Researcher: The binder covers a patch of helices and an adjoining loop on a DUF302 domain-containing protein.

The target sequence is: MPTQLTAEDARQSLNAHVAAKGAEVFDKYGPHIGWKELQQILKDDDCVRYPCEIVFDSTRLQPGELANPVPKGAQPGDGFTMFVHPLFMTQLAQVPAVVLYQLVLVNYGVFASADDAETYGAAALGLSKDEYYARLCSLADELASCGCA

The starting binder, a nanobody, is: QVQLQESGGGLVQAGGSLRLSCAASGRTFSTYAMGWFRQAPGKEREFVAAINRNGGSTYDADSVKGRFAISRDNAKNTVYLQMNSLKPEDTAVYYCAALRAFQGLTSESGARYWGQGTQVTVSS

Co-folded model of the target and the binder:
């Protein structure tokens, strides 16, 4: 008989799972994941469960938000539009860090936490979680300083 | 590893002012954006104001715009909420939150740490 899992066991299991999935991304597409590699990742069924396309547009972003995946329809299979702040149109090399964070929401929806996203993105880029957090903070600072809101 | 403690709440007459403080303990205060949220009895917690890591950008809910001002002093590990022209509908428990700087600053989903809350009551 399978053992019934607690909510905390489920959260810990998902975090371990996304750590492993991130490591697979790093092994397949790393150590240097740029714009070209990101396009391949978005088309790789082993990395992204649902169709996902990037649009540089801030109208669906909250203040301070670097990117946001928005469902195209009522079902996850209808796909997502990944809105990325337009600042990054001229900094395509920075887009993988921003988008990989959000892929956990695409793949796992409301079950995923911000910590899961940090775990996944750090693993995918071959960074520690502290290094990844610092990079995301640096990008957010750049956004705030330019006044591009 | 960040602990947040709000202070400065209390009872005030409509039209009055209060300044809330949120003292943070921890070595990484400057790595967080900071926010204030509030919850009135029987209502969901709602966004009030947020400030980015260095204090250069602030964001206010429409319901408090022009009346409330958020600020921070990173040397003192403290964030403030100046509340002016208070109305009875501002009555709520006010919570300080440490927010991930790169997520939406007006949403609870980015909050990593929360304070215990301080009661603000505005009488007519």
């Amino acid at each position: 008989m399978p053992t019934q899992l607690t909510a905390e066991d489920a959260r810990q299991s998902l975090n371990a799972h996304v750590a492993a999935k991130g490591a697979e991304v790093f092994d397949k597409y790393g150590p240097h994941i740029g714009w070209k590699e990101l396009q391949q990742i978005l088309k790789d069924d082993d990395c992204v469960r649902y169709p996902c396309e990037i649009v540089f547009d801030s109208t669906r972003l909250q203040p301070g938000e670097l990117a946001n995946p928005v469902p195209k329809g009522a079902q996850p299979g209808d796909g997502f539009t990944m809105f990325v702040h337009p600042l990054f149109m001229t900094q395509l090399a920075q887009v993988p860090a921003v988008v990989l964070y959000q892929l956990v929401l695409v793949n796992y929806g409301v079950f995923a936490s911000a910590d899961d996203a940090e775990t996944y993105g750090a693993a995918a880029l071959g960074l520690s979680k502290d290094e990844y957090y610092a990079r995301l903070c640096s990008l957010a600072d750049e956004l705030a300083s330019c006044g591009c809101a | 590893q960040v602990q947040l403690q709000e202070s400065g709440g209390g009872l005030v007459q409509a039209g009055g002012s209060l300044r809330l403080s949120c003292a943070a303990s921890g070595r990484t205060f400057s790595t967080y954006a900071m926010g204030w949220f509030r919850q009135a009895p029987g209502k969901e917690r709602e966004f009030v104001a947020a400030i980015n890591r260095n204090g250069g950008s602030t964001y206010d809910a429409d319901s408090v715009k022009g009346r409330f001002a958020i600020s921070r002093d990173n040397a003192k590990n403290t964030v403030y909420l100046q509340m002016n022209s208070l109305k009875p509908e501002d009555t709520a428990v006010y919570y300080c939150a440490a927010l991930r700087a790169f997520q939406g600053l007006t949403s609870e989903s980015g909050a990593r740490y929360w304070g215990q809350g301080t009661q603000v009551t505005v009488s007519s």

Numbering runs sequentially along each chain, without an antibody scheme. How do they meet?

Modeller: Every structure and outcome here is computed, so statements about binding are predictions, not measurements. In the binder's CDR3, F102 rests against target L66, Y101, Y133, L136 and C137, while L105 and T106 meet the target loop around P63. Binder R53 and R100 form salt bridges with target D141 and E118, respectively.

Researcher: Will the target be bound less tightly after T31W/G104N?

Modeller: No, more tightly, the prediction says. In CDR1, W31 keeps the backbone hydrogen bond to target Y133 and adds packing against Y133 and D130. In CDR3, N104 settles against target Q62 and E65, which glycine only grazes. Binder R53 also gains a hydrogen bond to the target's C137 backbone, and L105 packs against target P63. Both larger side chains plausibly fill empty space, though their contributions can't be separated. This becomes the working design.

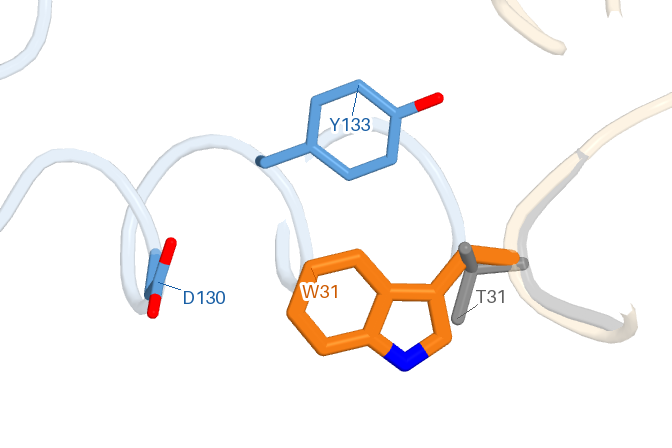
T31W beside target D130 and Y133, with the old side chain gray, the new one orange and target residues blue. These views use one predicted model apiece and draw its polar contacts as dashes; some don't hold up in repeat predictions, and the text doesn't count them.

Researcher: What's R53I/L105Y likely to do to binding?

Modeller: Likely diminish it greatly, with no reliable pose emerging. Isoleucine cannot reproduce the salt bridge from CDR2's R53 to target D141, and tyrosine may be too bulky where L105 fits against target P63 and G64. Either could be responsible.

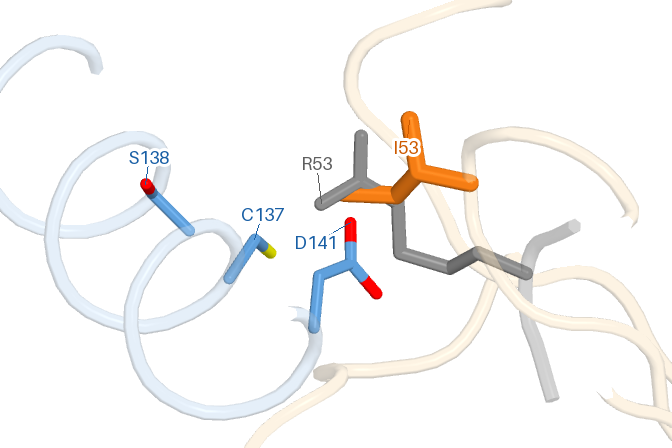
R53I near target C137, S138 and D141.

Researcher: With Y32I/Y59V, does the binder become less sticky toward the target?

Modeller: Yes, far less sticky in the prediction, and its placement becomes uncertain. Y32 in CDR1 only brushes target Y133, while Y59 in CDR2 lies against target P63. Aromatic rings pack well on proline, so valine may be a poor substitute, and Y32 might support the binder's own loops.

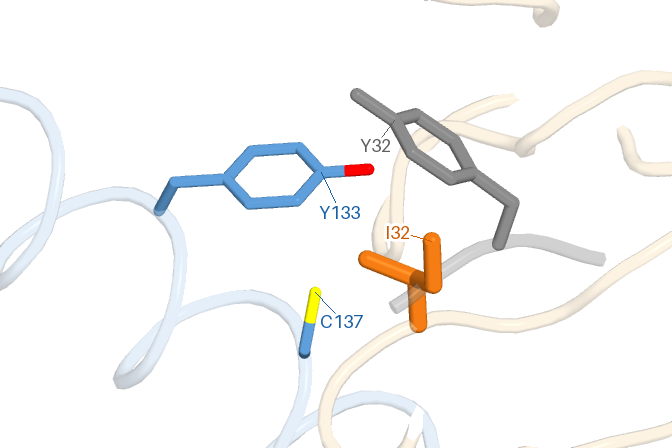
Y32I near target Y133 and C137.

Researcher: If the working design acquires Y32T/R53K, which direction does binding move?

Modeller: Sharply downward, most likely, without a dependable pose. Lysine keeps the positive charge but may not bridge target D141 and the C137 backbone as arginine does. The binder also loses its Y32 ring again, so lysine alone can't be blamed.

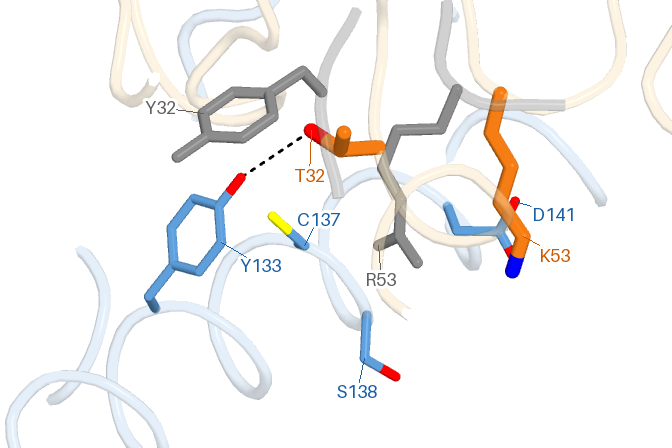
Y32T/R53K with target Y133, C137, S138 and D141.

Researcher: Will the target be held less tightly after Y59F/T106D?

Modeller: Yes, much less tightly, as modelled. F59 still lies against target P63, but D106 loses threonine's contact with that proline and finds no steady partner. Binder L105 also loses its packing on target P63 and G64, although binder R100 gains some on target Y133. A charge at 106 may unsettle this stretch of CDR3.

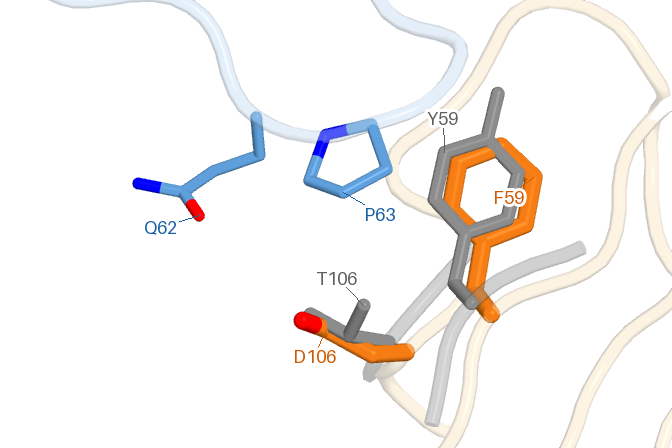
Y59F/T106D beside target Q62 and P63.

Researcher: What's G56N/Y59F likely to do?

Modeller: Likely nothing much, so the working design still carries just T31W/G104N. In CDR2, N56 skims target A144, where glycine has no steady contact, and R53 loses its hydrogen bond to target C137. F59 preserves the packing on target P63. The tyrosine hydroxyl therefore seems dispensable, which points toward T106D as the previous trial's problem.

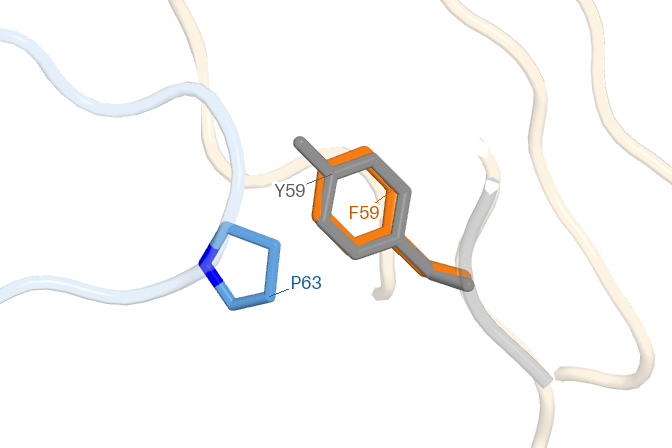
Y59F beside target P63.

Researcher: Does R53P/L105F make the binder less sticky?

Modeller: Yes, it is predicted to be much less sticky, with no trustworthy placement. Proline removes the salt bridge to target D141 and constrains the CDR2 backbone. Phenylalanine stays hydrophobic but may not fit target P63 and G64 as leucine does.

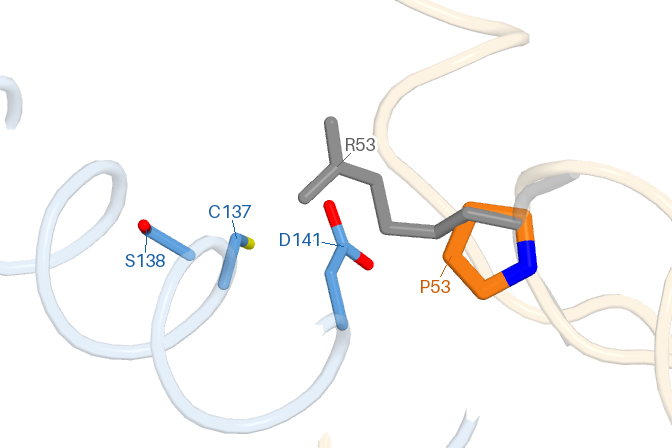
R53P, laid onto the earlier design's pose, near target C137, S138 and D141.

Researcher: Suppose the working design takes on R100G/T106V. Which way does binding go?

Modeller: Steeply downward, most likely, and the pose is unresolved. Glycine gives up R100's packing on target A114 and its salt bridge to E118, and may loosen CDR3. Valine resembles T106 in shape but lacks its hydroxyl beside target P63. This trial can't separate those effects.

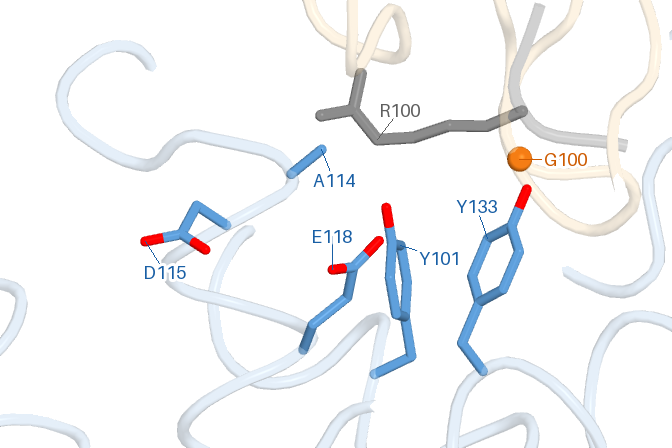
R100G near target Y101, A114, E118 and Y133.

Researcher: Will the target be bound less tightly after N104D/T106F?

Modeller: Yes, far less tightly by prediction, with no convincing pose. Aspartate puts a negative charge where N104 touches target E65, so repulsion is plausible. Phenylalanine may also crowd target P63, where the small T106 fits.

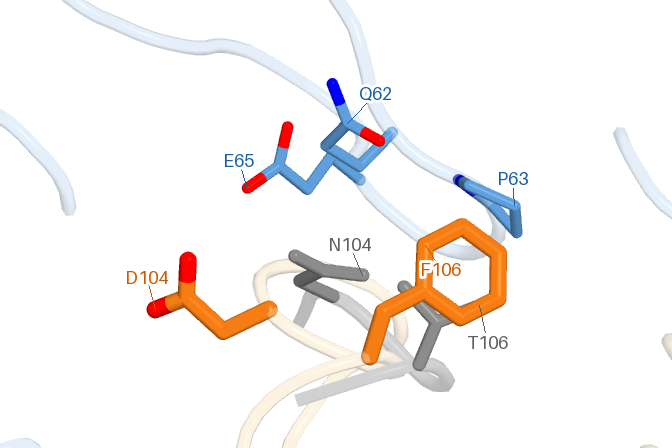
N104D/T106F, laid onto the earlier design's pose, beside target Q62, P63 and E65.

Researcher: What's R100I/Q103E likely to do to binding?

Modeller: Likely enhance it. I100 makes only glancing contacts and surrenders the salt bridge to target E118, but binder R112 takes over that pairing. E103 keeps glutamine's hydrogen bond to target Y101 and also packs against it. Binder A101 gains a backbone hydrogen bond to target Y133, while R53 loses its hydrogen bond to target C137. CDR3 seems to settle more favorably, though neither swap earns the credit alone. Both join the working design.

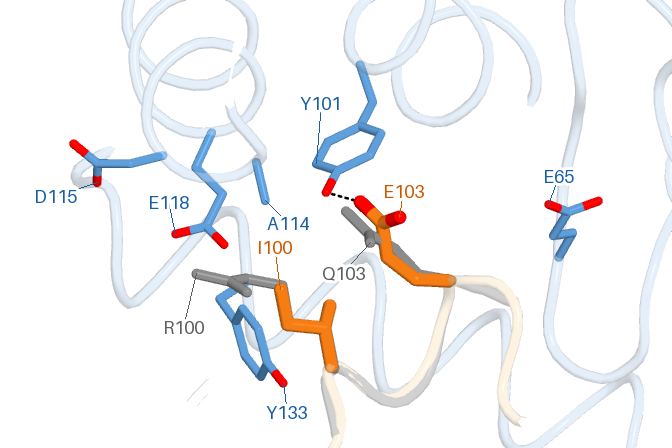
R100I/Q103E with target E65, Y101, A114, E118 and Y133.

Researcher: With F102K/R112G, does the binder become less sticky?

Modeller: Yes, a large loss is expected, and no clear pose remains. Lysine brings a charge into the largely hydrophobic target patch around L66, Y101 and L136 that F102 occupies. Glycine at 112 removes the new salt bridge to target E118. Either could be costly.

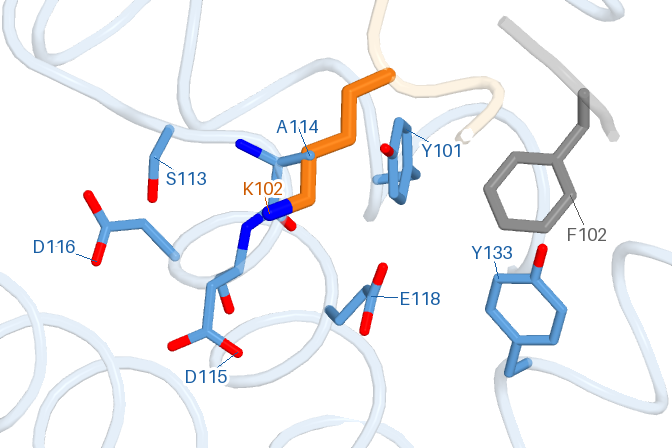
F102K, laid onto the earlier design's pose, with target Y101, A114, E118 and Y133.

Researcher: If the working design acquires L99G/N104G, where does binding move?

Modeller: Far downward, most likely, with the binder's position uncertain. G104 gives up the packing on target Q62 and E65, yet the starting design docks with glycine there. L99 hardly reaches target Y133, so contacts don't explain a drop this large. Perhaps leucine braces CDR3.

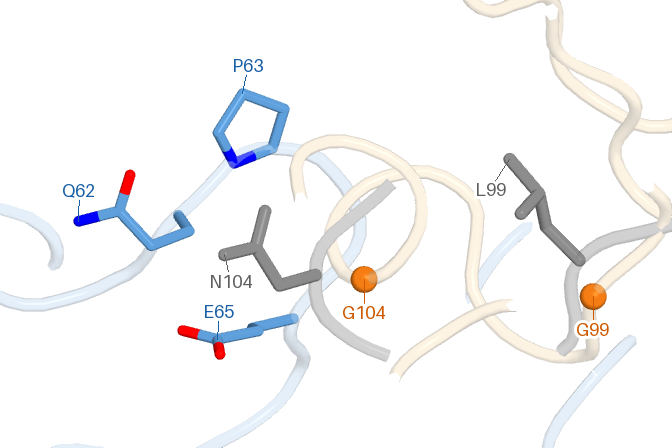
L99G/N104G, laid onto the earlier design's pose, with target Q62, P63 and E65.

Researcher: Will the target be held less tightly after R53N/N104V?

Modeller: Yes, much less tightly, as computed, and without a credible pose. N53 is short and neutral, so it cannot keep the salt bridge to target D141. V104 offers a nonpolar branch to polar target Q62 and E65. Both are plausible causes.

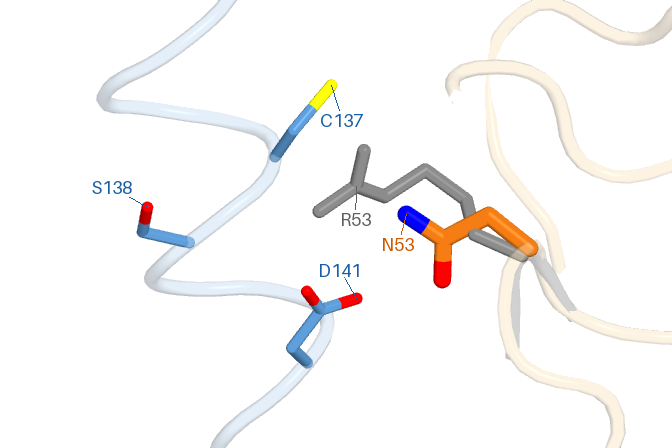
R53N, laid onto the earlier design's pose, near target C137, S138 and D141.

Researcher: What's I100R/N104G likely to do?

Modeller: Likely diminish binding. R100 regains target A114 and E118, but binder R112 loses its salt bridge and A101 its hydrogen bond. G104 only grazes the target loop, and binder L105 loses packing on target P63, although T106 gains a hydrogen bond to target Q62. The restored contacts apparently don't repay the losses. This milder drop also suggests that L99G contributes to the earlier, larger one.

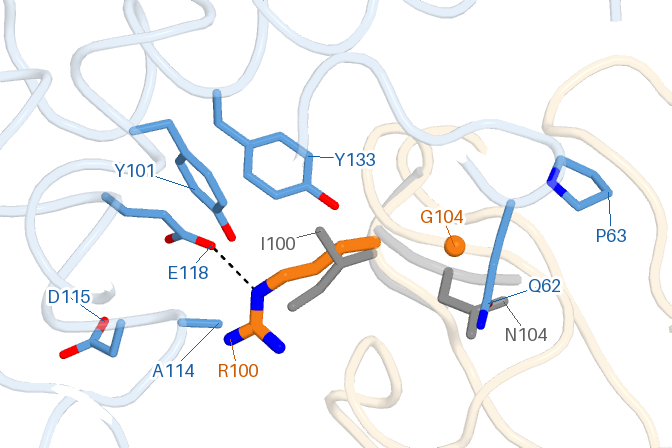
I100R/N104G with target Q62, P63, A114 and E118.

Researcher: Does S57R/G110S leave the binder less sticky?

Modeller: No, it is predicted to become stickier. In CDR2, R57 packs against target A144, which serine scarcely reaches. Position 110 in CDR3 has no steady target contact before or after. Arginine's length is the visible explanation, but an indirect effect of S110 remains possible. Both swaps are kept.

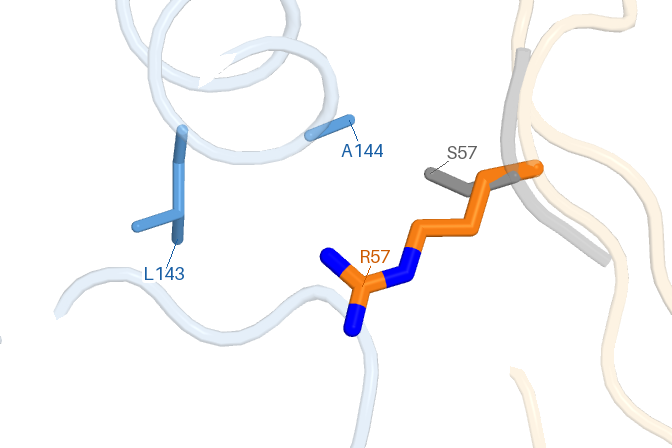
S57R beside target L143 and A144.

Researcher: Which design comes out best overall?

Modeller: The one carrying T31W/S57R/R100I/Q103E/N104 from G104N, together with G110S. It is predicted to bind far better than the start, with a confidently modelled interface.

Its sequence is: QVQLQESGGGLVQAGGSLRLSCAASGRTFSWYAMGWFRQAPGKEREFVAAINRNGGRTYDADSVKGRFAISRDNAKNTVYLQMNSLKPEDTAVYYCAALIAFENLTSESSARYWGQGTQVTVSS

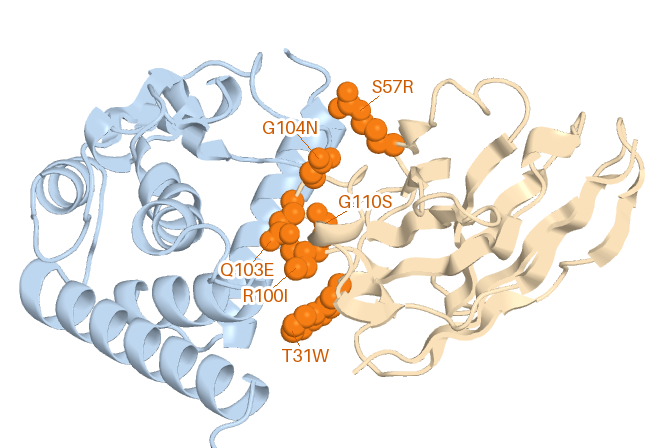
The whole final complex, with the target pale blue, the binder pale orange and side chains that differ from the start as orange spheres.

Researcher: What does this target want from a binder?

Modeller: The predictions favor an aromatic F102 in the target's hydrophobic patch, W31 against target D130 and Y133, and E103 hydrogen bonding to target Y101. Around these, binder arginines 53 and 112 pair with target D141 and E118, and the long R57 reaches target A144. Position 100 can be isoleucine when R112 supplies the salt bridge. The target's Q62 to E65 loop suits a ring at binder 59, a neutral amide at 104, leucine at 105 and threonine at 106.

They disfavor variants that replace R53 or Y32, put charge at 102, 104 or 106, bring rings to 105 or 106, or cut CDR3 side chains back to glycine. Because the swaps come in pairs, each single-position preference remains an inference.